# Shaping a minibinder against Cse2/CasB

The starting design was a 63-residue minibinder with three helices, modelled against the type I-E CRISPR-associated protein Cse2/CasB from Pseudomonadota.

Target: MDTTPDARKEQRKSFDAAVFAWWGEMQPAAEQEGKPNRRGELAELKRCKTLEELLLNPRFQALRRALQQTGFGGEAKYPAMAAIAGVLARVKQTTDVSFPAWLAQAKTNGDPRLGELRFRRLMSCKSLPEAFPALIRILPLADHTAPVAALAHDIYYWNDKTRQRWTFAYYDTLGE

Starting design: MTRKERLGKKYLKKFKKDSNPEDLELYKIFIKNALKHAEPDFSEKTIKDDVIFMAKFFKLLHK

This is the structural model for those sequences.
């Protein structure tokens, strides 16, 4: 894989486009555009509560195939791709706001969408088998809203640097 | 015999030769799943890749 700055930008663009297209196939607008109705497949995907339950899911297989065509999806990333599929199945609306900042936003009562204790608990999930169940439980608190491609990329690289960036973004937003 | 049925039997026979009994039951499940969800114009390569992926992911999940 070419690692120049320009090659990394193109690779990132391809990743984002593949994720967004896959997510869009399951949205109501796809049916209005004459594309296949995937409501049943989406419902099956939303019933998956662990990474193991995603193993046989056809929408996950579709995402895996799409990402592998862009040069992503190596074996080390199989858990990440499964987590992306399961989490994004529960996202109904995209946003330009980073997900940690979205979680820190004050509701009408002044409290953040996700409280500090629960956010710290999420940041303690260092593996994707741990993080996935936590993330899917958080999405109702986020009004099923997340930055689709950016969230997918952060899950794909669920490492110490990503969690550190999330922590900074959350606390930079908290109380605003 | 449909194309899906023929391919299912072909892959099961191949895996019987190369697998211990425990793995064979898993490959039956993966083959059946891949063929069940295959598009009408699916390629044999896509089915093979899907089954190999499921086997590798299963191994990672239970490592």
């Amino acid at each position: 894989m070419d690692t120049t700055p320009d090659a990394r930008k193109e690779q990132r663009k391809s990743f984002d486009a593949a994720v967004f297209a896959w997510w869009g196939e399951m949205q109501p607008a796809a049916e209005q555009e004459g594309k296949p109705n995937r409501r049943g497949e989406l419902a099956e995907l939303k019933r998956c509560k662990t990474l193991e339950e995603l193993l046989l899911n056809p929408r996950f297989q579709a995402l895996r195939r799409a990402l592998q065509q862009t040069g992503f999806g190596g074996e080390a990333k199989y858990p990440a791709m499964a987590a992306i599929a399961g989490v994004l199945a529960r996202v109904k609306q995209t946003t330009d706001v980073s997900f940690p900042a979205w979680l820190a936003q004050a509701k009408t009562n002044g409290d953040p969408r996700l409280g500090e204790l629960r956010f710290r608990r999420l940041m303690s999930c260092k593996s994707l088998p741990e993080a996935f169940p936590a993330l899917i439980r958080i999405l109702p608190l986020a009004d099923h809203t997340a930055p689709v491609a950016a969230l997918a990329h952060d899950i794909y690289y669920w490492n110490d640097k990503t969690r550190q960036r999330w922590t900074f973004a959350y606390y930079d937003t908290l109380g605003e | 015999m449909t194309r899906k049925e023929r391919l299912g039997k072909k892959y099961l026979k191949k895996f019987k030769k190369d697998s211990n009994p425990e793995d064979l039951e898993l490959y039956k499940i993966f083959i059946k799943n891949a063929l069940k969800h295959a598009e009408p114009d699916f390629s044999e390569k896509t089915i093979k890749d899907d089954v190999i992926f499921m086997a590798k992911f299963f191994k990672l999940l239970h490592k």

Binder helix 3 supplied most of the interface. Its F53 and F57 rested on a largely nonpolar target surface that included L55, F60, Y78 and P79, while its D50 and K56 formed salt bridges at the edges. Helix 2 lay against target L55, L56 and P58.

All structures and changes in binding described here were computed, and none was measured in the laboratory. Each mutant was compared with the parent sequence, meaning the best design up to that point. Mutated positions always belong to the binder.

## 1. Positions 46 and 54

The first mutant changed T to I at position 46, which grazed target R65, and M to I at position 54, which lay against target L55. It ranked far lower and was discarded. No reliable pose emerged, so contacts could not explain the decline.

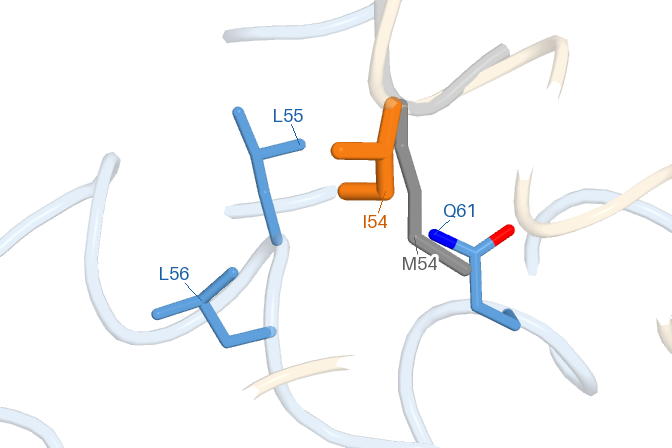
M to I at position 54 near target L55, L56 and Q61, with old side chains gray, new ones orange and target residues blue. These views use one predicted model apiece and draw its polar contacts as dashes; the discussion ignores those that don't recur across predictions.

## 2. Positions 12, 55 and 58

L to E at position 12 and A to F at position 55 altered residues without steady target contacts, while F to Y at position 58 altered one touching target L55. The modelled interface improved greatly, and this became the parent sequence. Y58 still touched L55, and E12 and F55 gained no partners. The contacts left the gain unexplained, and no single mutation could be credited.

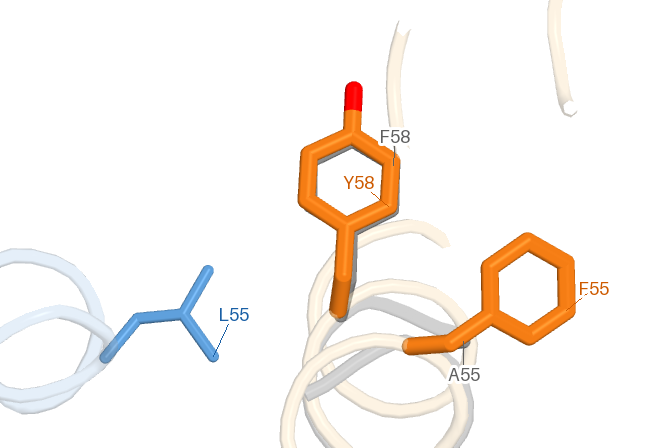
F to Y at position 58 and A to F at position 55, with target L55.

## 3. Positions 58 and 61

Y to M at position 58 replaced a ring resting on target L55, and L to N at position 61 replaced a side chain lying against target E52. The mutant ranked far below the parent sequence and had no dependable pose. Losing both an aromatic ring and a helix-favoring leucine may have unsettled the end of helix 3.

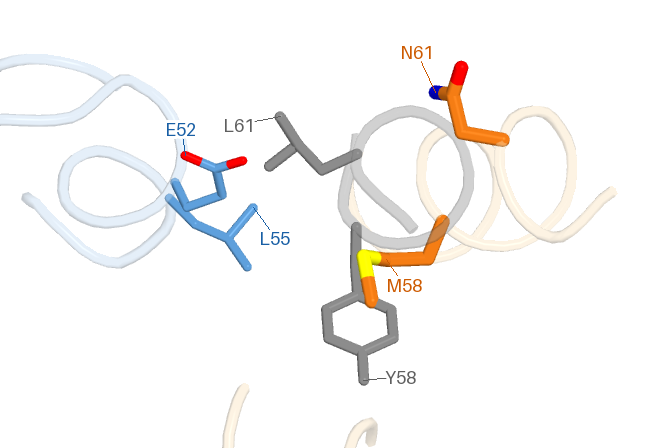
L to N at position 61 and Y to M at position 58, overlaid on the earlier pose beside target E52 and L55.

## 4. Positions 39, 57 and 58

This mutant combined E to L at position 39, F to W at position 57 and Y to F at position 58. E39 had formed a salt bridge with target R38, F57 had touched target L55, F60, Y78, P79 and A82, and Y58 had touched L55. The modelled interface deteriorated sharply. The salt bridge vanished, and W57 no longer reached F60 or A82, suggesting that the larger ring fitted poorly.

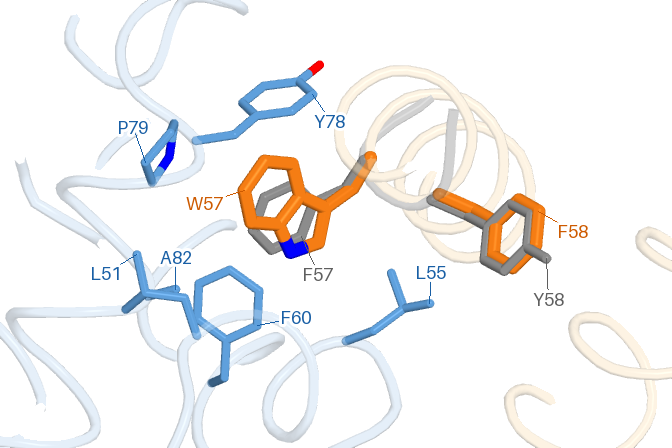
F to W at position 57 and Y to F at position 58, with target L55, F60, Y78, P79 and A82.

## 5. Positions 53 and 57

F to Y at position 53, which touched target F60, Q61, R64 and Y78, accompanied F to A at the neighboring aromatic site, position 57. The pair ranked much lower. Y53 exchanged Q61 for target E75 and M81, while A57 retained only Y78. A methyl group probably left much of the phenyl ring's space empty.

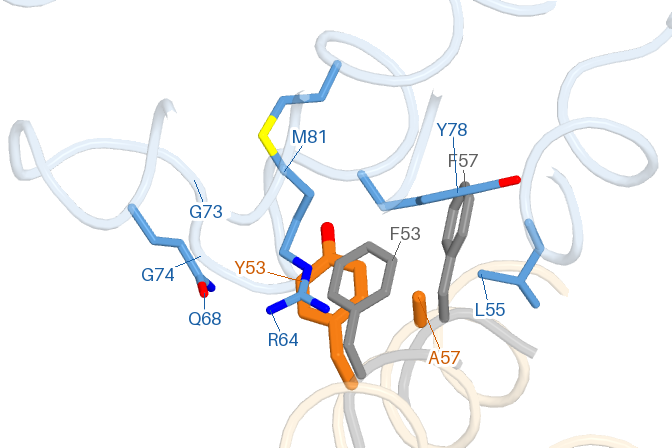
F to Y at position 53 and F to A at position 57, with target L55, R64, Y78 and M81.

## 6. Positions 30, 39 and 50

The mutations were F to L at position 30, E to D at position 39 and D to P at position 50. F30 had covered target L55 and L56, E39 had paired with target R38, and D50 with target R64 and R65. The ranking fell steeply, with no trustworthy pose. Proline was a plausible cause, since it both removes the charge and disrupts helical hydrogen bonding.

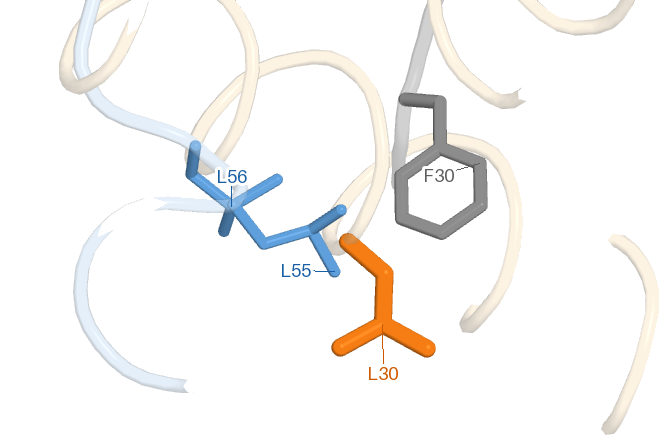
F to L at position 30, overlaid on the earlier pose beside target L55 and L56.

## 7. Positions 11, 14 and 55

Y to F at position 11, K to Y at position 14 and F to P at position 55 all changed residues lacking steady target contacts. The mutant ranked far lower and could not be placed with confidence. Proline may have distorted helix 3, which would let a residue outside the interface disturb those within it.

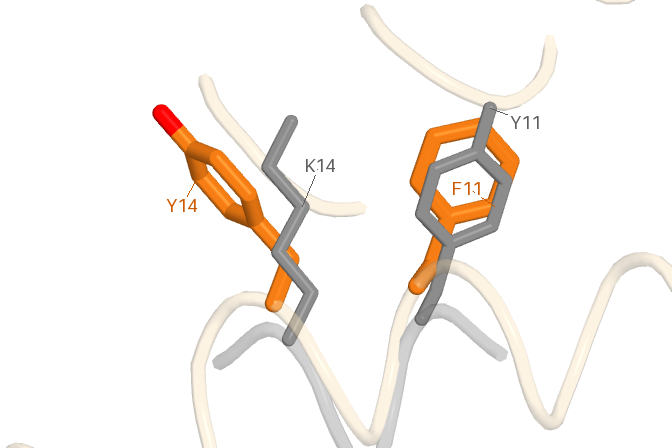
Y to F at position 11 and K to Y at position 14, overlaid on the earlier pose with no target residue close enough to draw.

## 8. Positions 24 and 60

L to F at position 24, which had no steady target partner, was paired with L to I at position 60, which touched target P79. The modelled interface improved, and both mutations were carried forward. I60 now met target Y78, binder M54 added a contact with target L56, and F24 remained without a partner. Helix 3 may have settled more snugly, although either mutation could have been responsible.

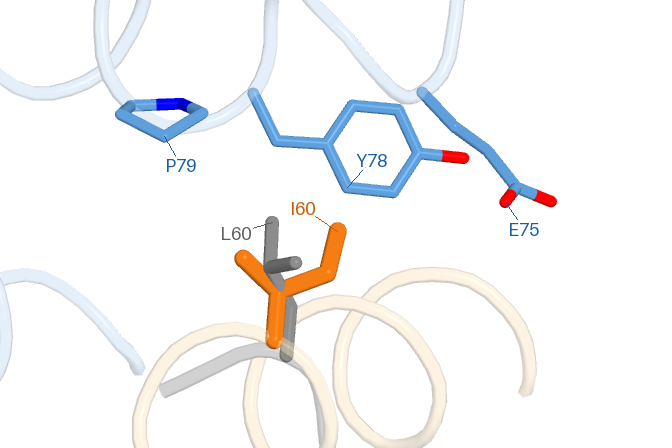
L to I at position 60, with target E75, Y78 and P79.

## 9. Positions 14, 43 and 46

K to Y at position 14 and S to T at position 43, both without steady target contacts, joined T to I at position 46, which touched target R65. The ranking was essentially unchanged, so the parent sequence stayed. I46 only brushed R65, but binder F42 now lay against it, and the backbone of binder D50 hydrogen-bonded to target Q61. These small shifts may have offset one another.

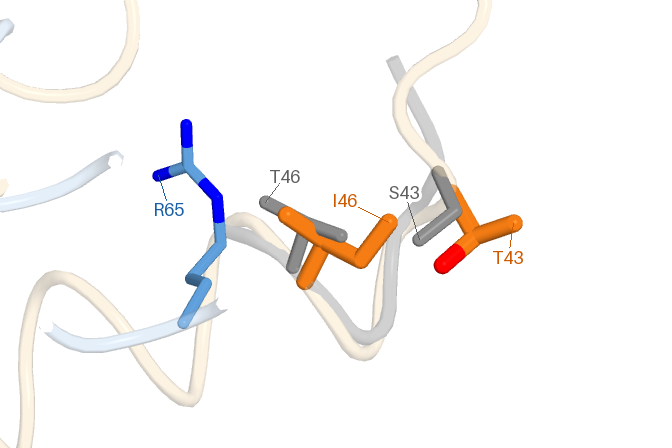
T to I at position 46 and S to T at position 43, with target R65.

## 10. Positions 33, 53 and 56

This mutant carried N to Y at position 33, F to N at position 53 and K to L at position 56. N33 had hydrogen-bonded to the backbone of target L56, F53 had nestled among target F60, Q61, R64 and Y78, and K56 had paired with target E75. It ranked far lower, with no reliable pose. Disturbing a hydrogen bond, an aromatic anchor and a salt bridge together probably left too little support.

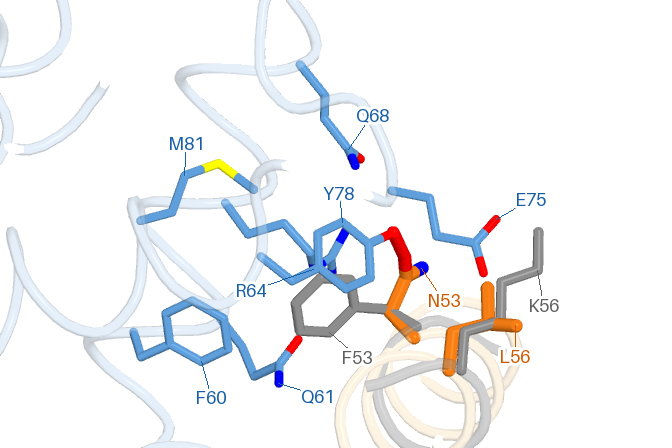
F to N at position 53 and K to L at position 56, with target F60, Q61, R64, E75 and Y78.

## 11. Positions 56 and 57

K to R at position 56 altered the partner of target E75, and F to P at position 57 replaced the ring among target L55, F60, Y78, P79 and A82. The modelled interface deteriorated badly, leaving the pose uncertain. Arginine preserved the charge, so the likelier cause was proline, which removed the ring and could bend the helix.

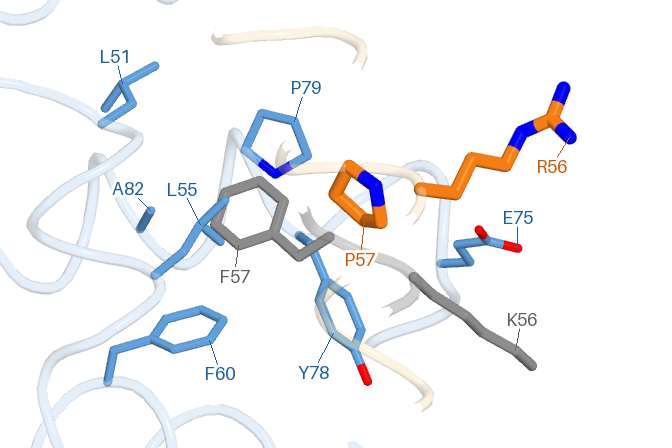
F to P at position 57 and K to R at position 56, with target L55, F60, E75, Y78 and P79.

## 12. Positions 11, 54 and 63

Y to F at position 11 and K to Q at position 63, neither in steady target contact, came with M to I at position 54, which touched target L55 and L56. The mutant ranked higher and became the parent sequence. I54 additionally reached target Q61, binder F53 gained target M81, and binder F42 replaced T46 against target R65. Closer packing may have helped. Since I54 had also appeared in mutant 1, its effect seemed to depend on the surrounding sequence.

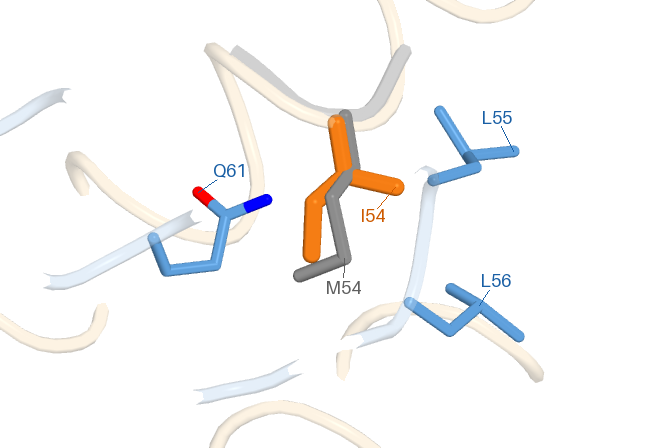
M to I at position 54, with target L55, L56 and Q61.

## 13. Positions 39, 42 and 53

E to I at position 39 changed the partner of target R38, which also sat near the like-charged target E41. It came with F to Y at position 42, against target R65, and F to Y at position 53, among target F60, Q61, R64, Y78 and M81. A large drop in ranking followed. Y42 hydrogen-bonded to R65, but the R38 salt bridge disappeared and Y53 kept only R64 and Y78. As in mutant 5, the added hydroxyl may have displaced the ring at position 53.

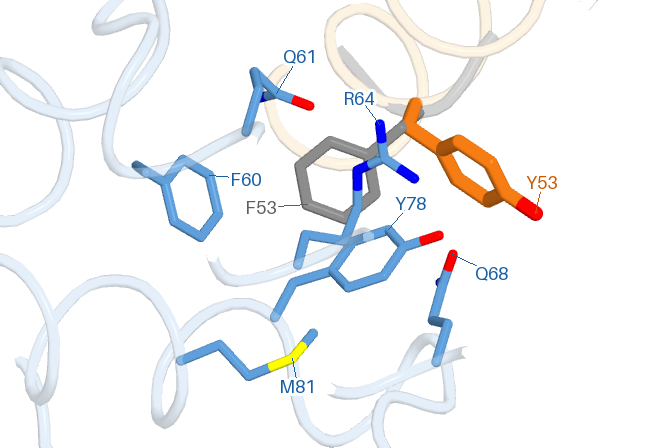
F to Y at position 53, with target F60, Q61, R64, Y78 and M81.

## 14. Positions 54, 58 and 63

The mutations were I to M at position 54, which touched target L55, L56 and Q61, Y to F at position 58, which touched L55, and Q to K at position 63, which had no steady partner. The mutant ranked about level with the parent sequence, which was retained. M54 lost Q61 and binder F53 lost target M81, while F58 kept L55. Apparently neither the branching of I54 nor the hydroxyl of Y58 was essential.

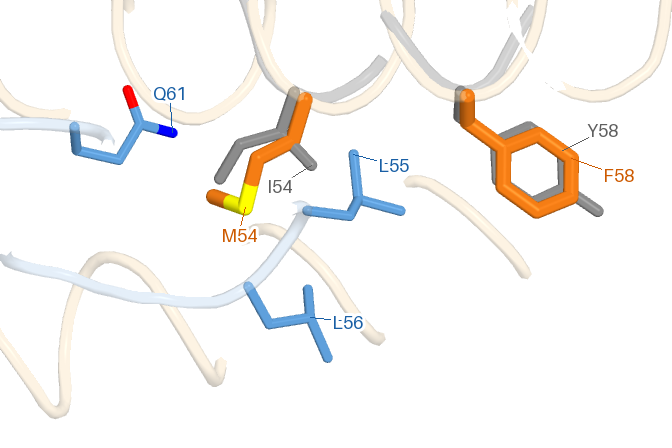
I to M at position 54 and Y to F at position 58, with target L55, L56 and Q61.

## 15. Positions 42, 54 and 58

F to M at position 42, beside target R65, was combined with I to A at position 54 and Y to F at position 58, both on target L55. The modelled interface deteriorated markedly. M42 only skimmed R65, while A54 lost target L56 and scarcely reached L55 or Q61. Because F58 had been tolerated in mutant 14, reduced packing at position 42 or 54 was the likelier cause.

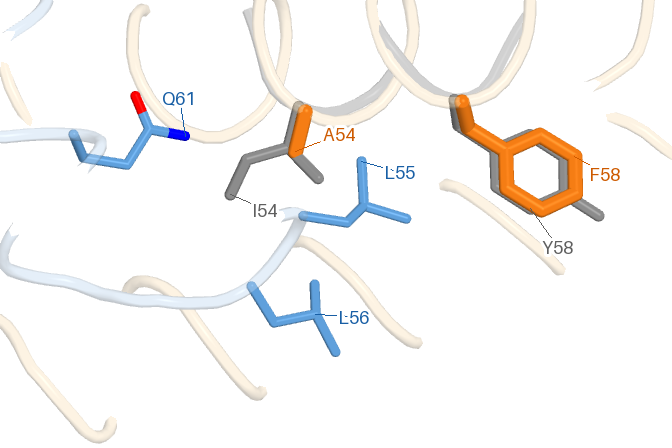
I to A at position 54 and Y to F at position 58, with target L55, L56 and Q61.

## 16. Positions 33 and 57

N to E at position 33 changed the hydrogen-bond donor to the backbone of target L56, and F to H at position 57 changed the ring spanning target L55, F60, Y78, P79 and A82. This mutant ranked much lower. E33 made no steady contact, consistent with a carboxylate being unable to donate that bond. H57 touched target E75 but lost F60, P79 and A82, probably being too small and polar for the site.

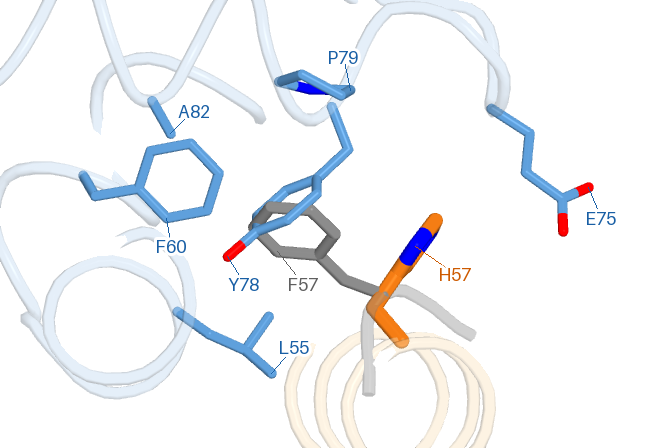
F to H at position 57, with target L55, F60, E75, Y78, P79 and A82.

## 17. Positions 39, 50 and 58

E to I at position 39, D to R at position 50 and Y to I at position 58 replaced the respective partners of target R38, the R64 and R65 pair, and L55. The ranking dropped a long way, and no convincing pose remained. R50 would face two target arginines, so repulsion probably compounded the loss of both acidic groups.

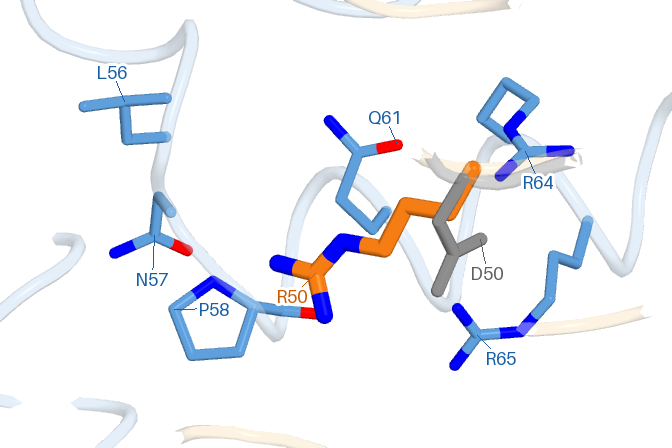
D to R at position 50, overlaid on the earlier pose beside target Q61, R64 and R65.

## 18. Positions 42, 52 and 54

This mutant changed F to E at position 42, against target R65, I to E at position 52, without a steady partner, and I to K at position 54, against target L55, L56 and Q61. The modelled interface deteriorated greatly. E42 formed a salt bridge with R65, but binder E39 lost its bridge to target R38. K54 kept the same neighbors, although placing a charge beside two leucines was probably costly.

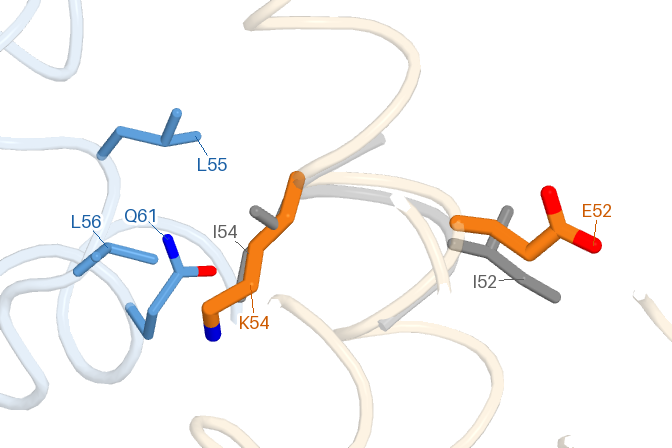
I to K at position 54 and I to E at position 52, with target L55, L56 and Q61.

## The final design and what the target favors

Mutant 12 was the best overall, combining its own mutations with those of mutants 2 and 8. It ranked far higher than the starting design, and its interface was predicted with confidence.

Final design: MTRKERLGKKFEKKFKKDSNPEDFELYKIFIKNALKHAEPDFSEKTIKDDVIFIFKFYKILHQ

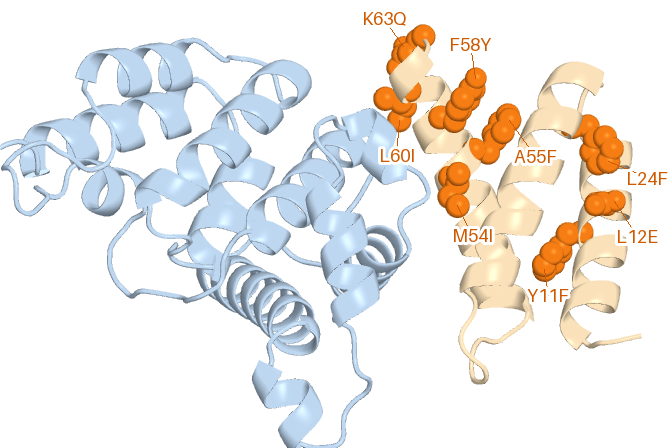
The whole final complex, with the target pale blue, the binder pale orange and side chains that differ from the start as orange spheres.

Because the mutations came in groups, preferences at single positions remain inferences. The predictions favor an intact helix 3 with phenylalanine at binder positions 53 and 57, covering the target surface around F60 and Y78. Target L55 and L56 appear to suit a substantial nonpolar residue at position 54 (I or M) and an aromatic one at position 58 (Y or F), supported by binder F30. Binder I60 and L61 extend the packing to target Y78 and E52.

Around this core, the predictions favor complementary polar groups: binder D50 facing target R64 and R65, E39 facing R38, and K56 facing E75. They also favor retaining the hydrogen bonds from binder N33 to the target L56 backbone and from binder H62 to target E52, along with the ring of binder F42 against target R65.

The changes to avoid, by the same predictions, are proline in helix 3, substitutes for either central phenylalanine, alanine or lysine at position 54, and a positive charge at position 50. A new hydrogen bond or salt bridge at the edge did not rescue mutants that also disturbed the nonpolar core.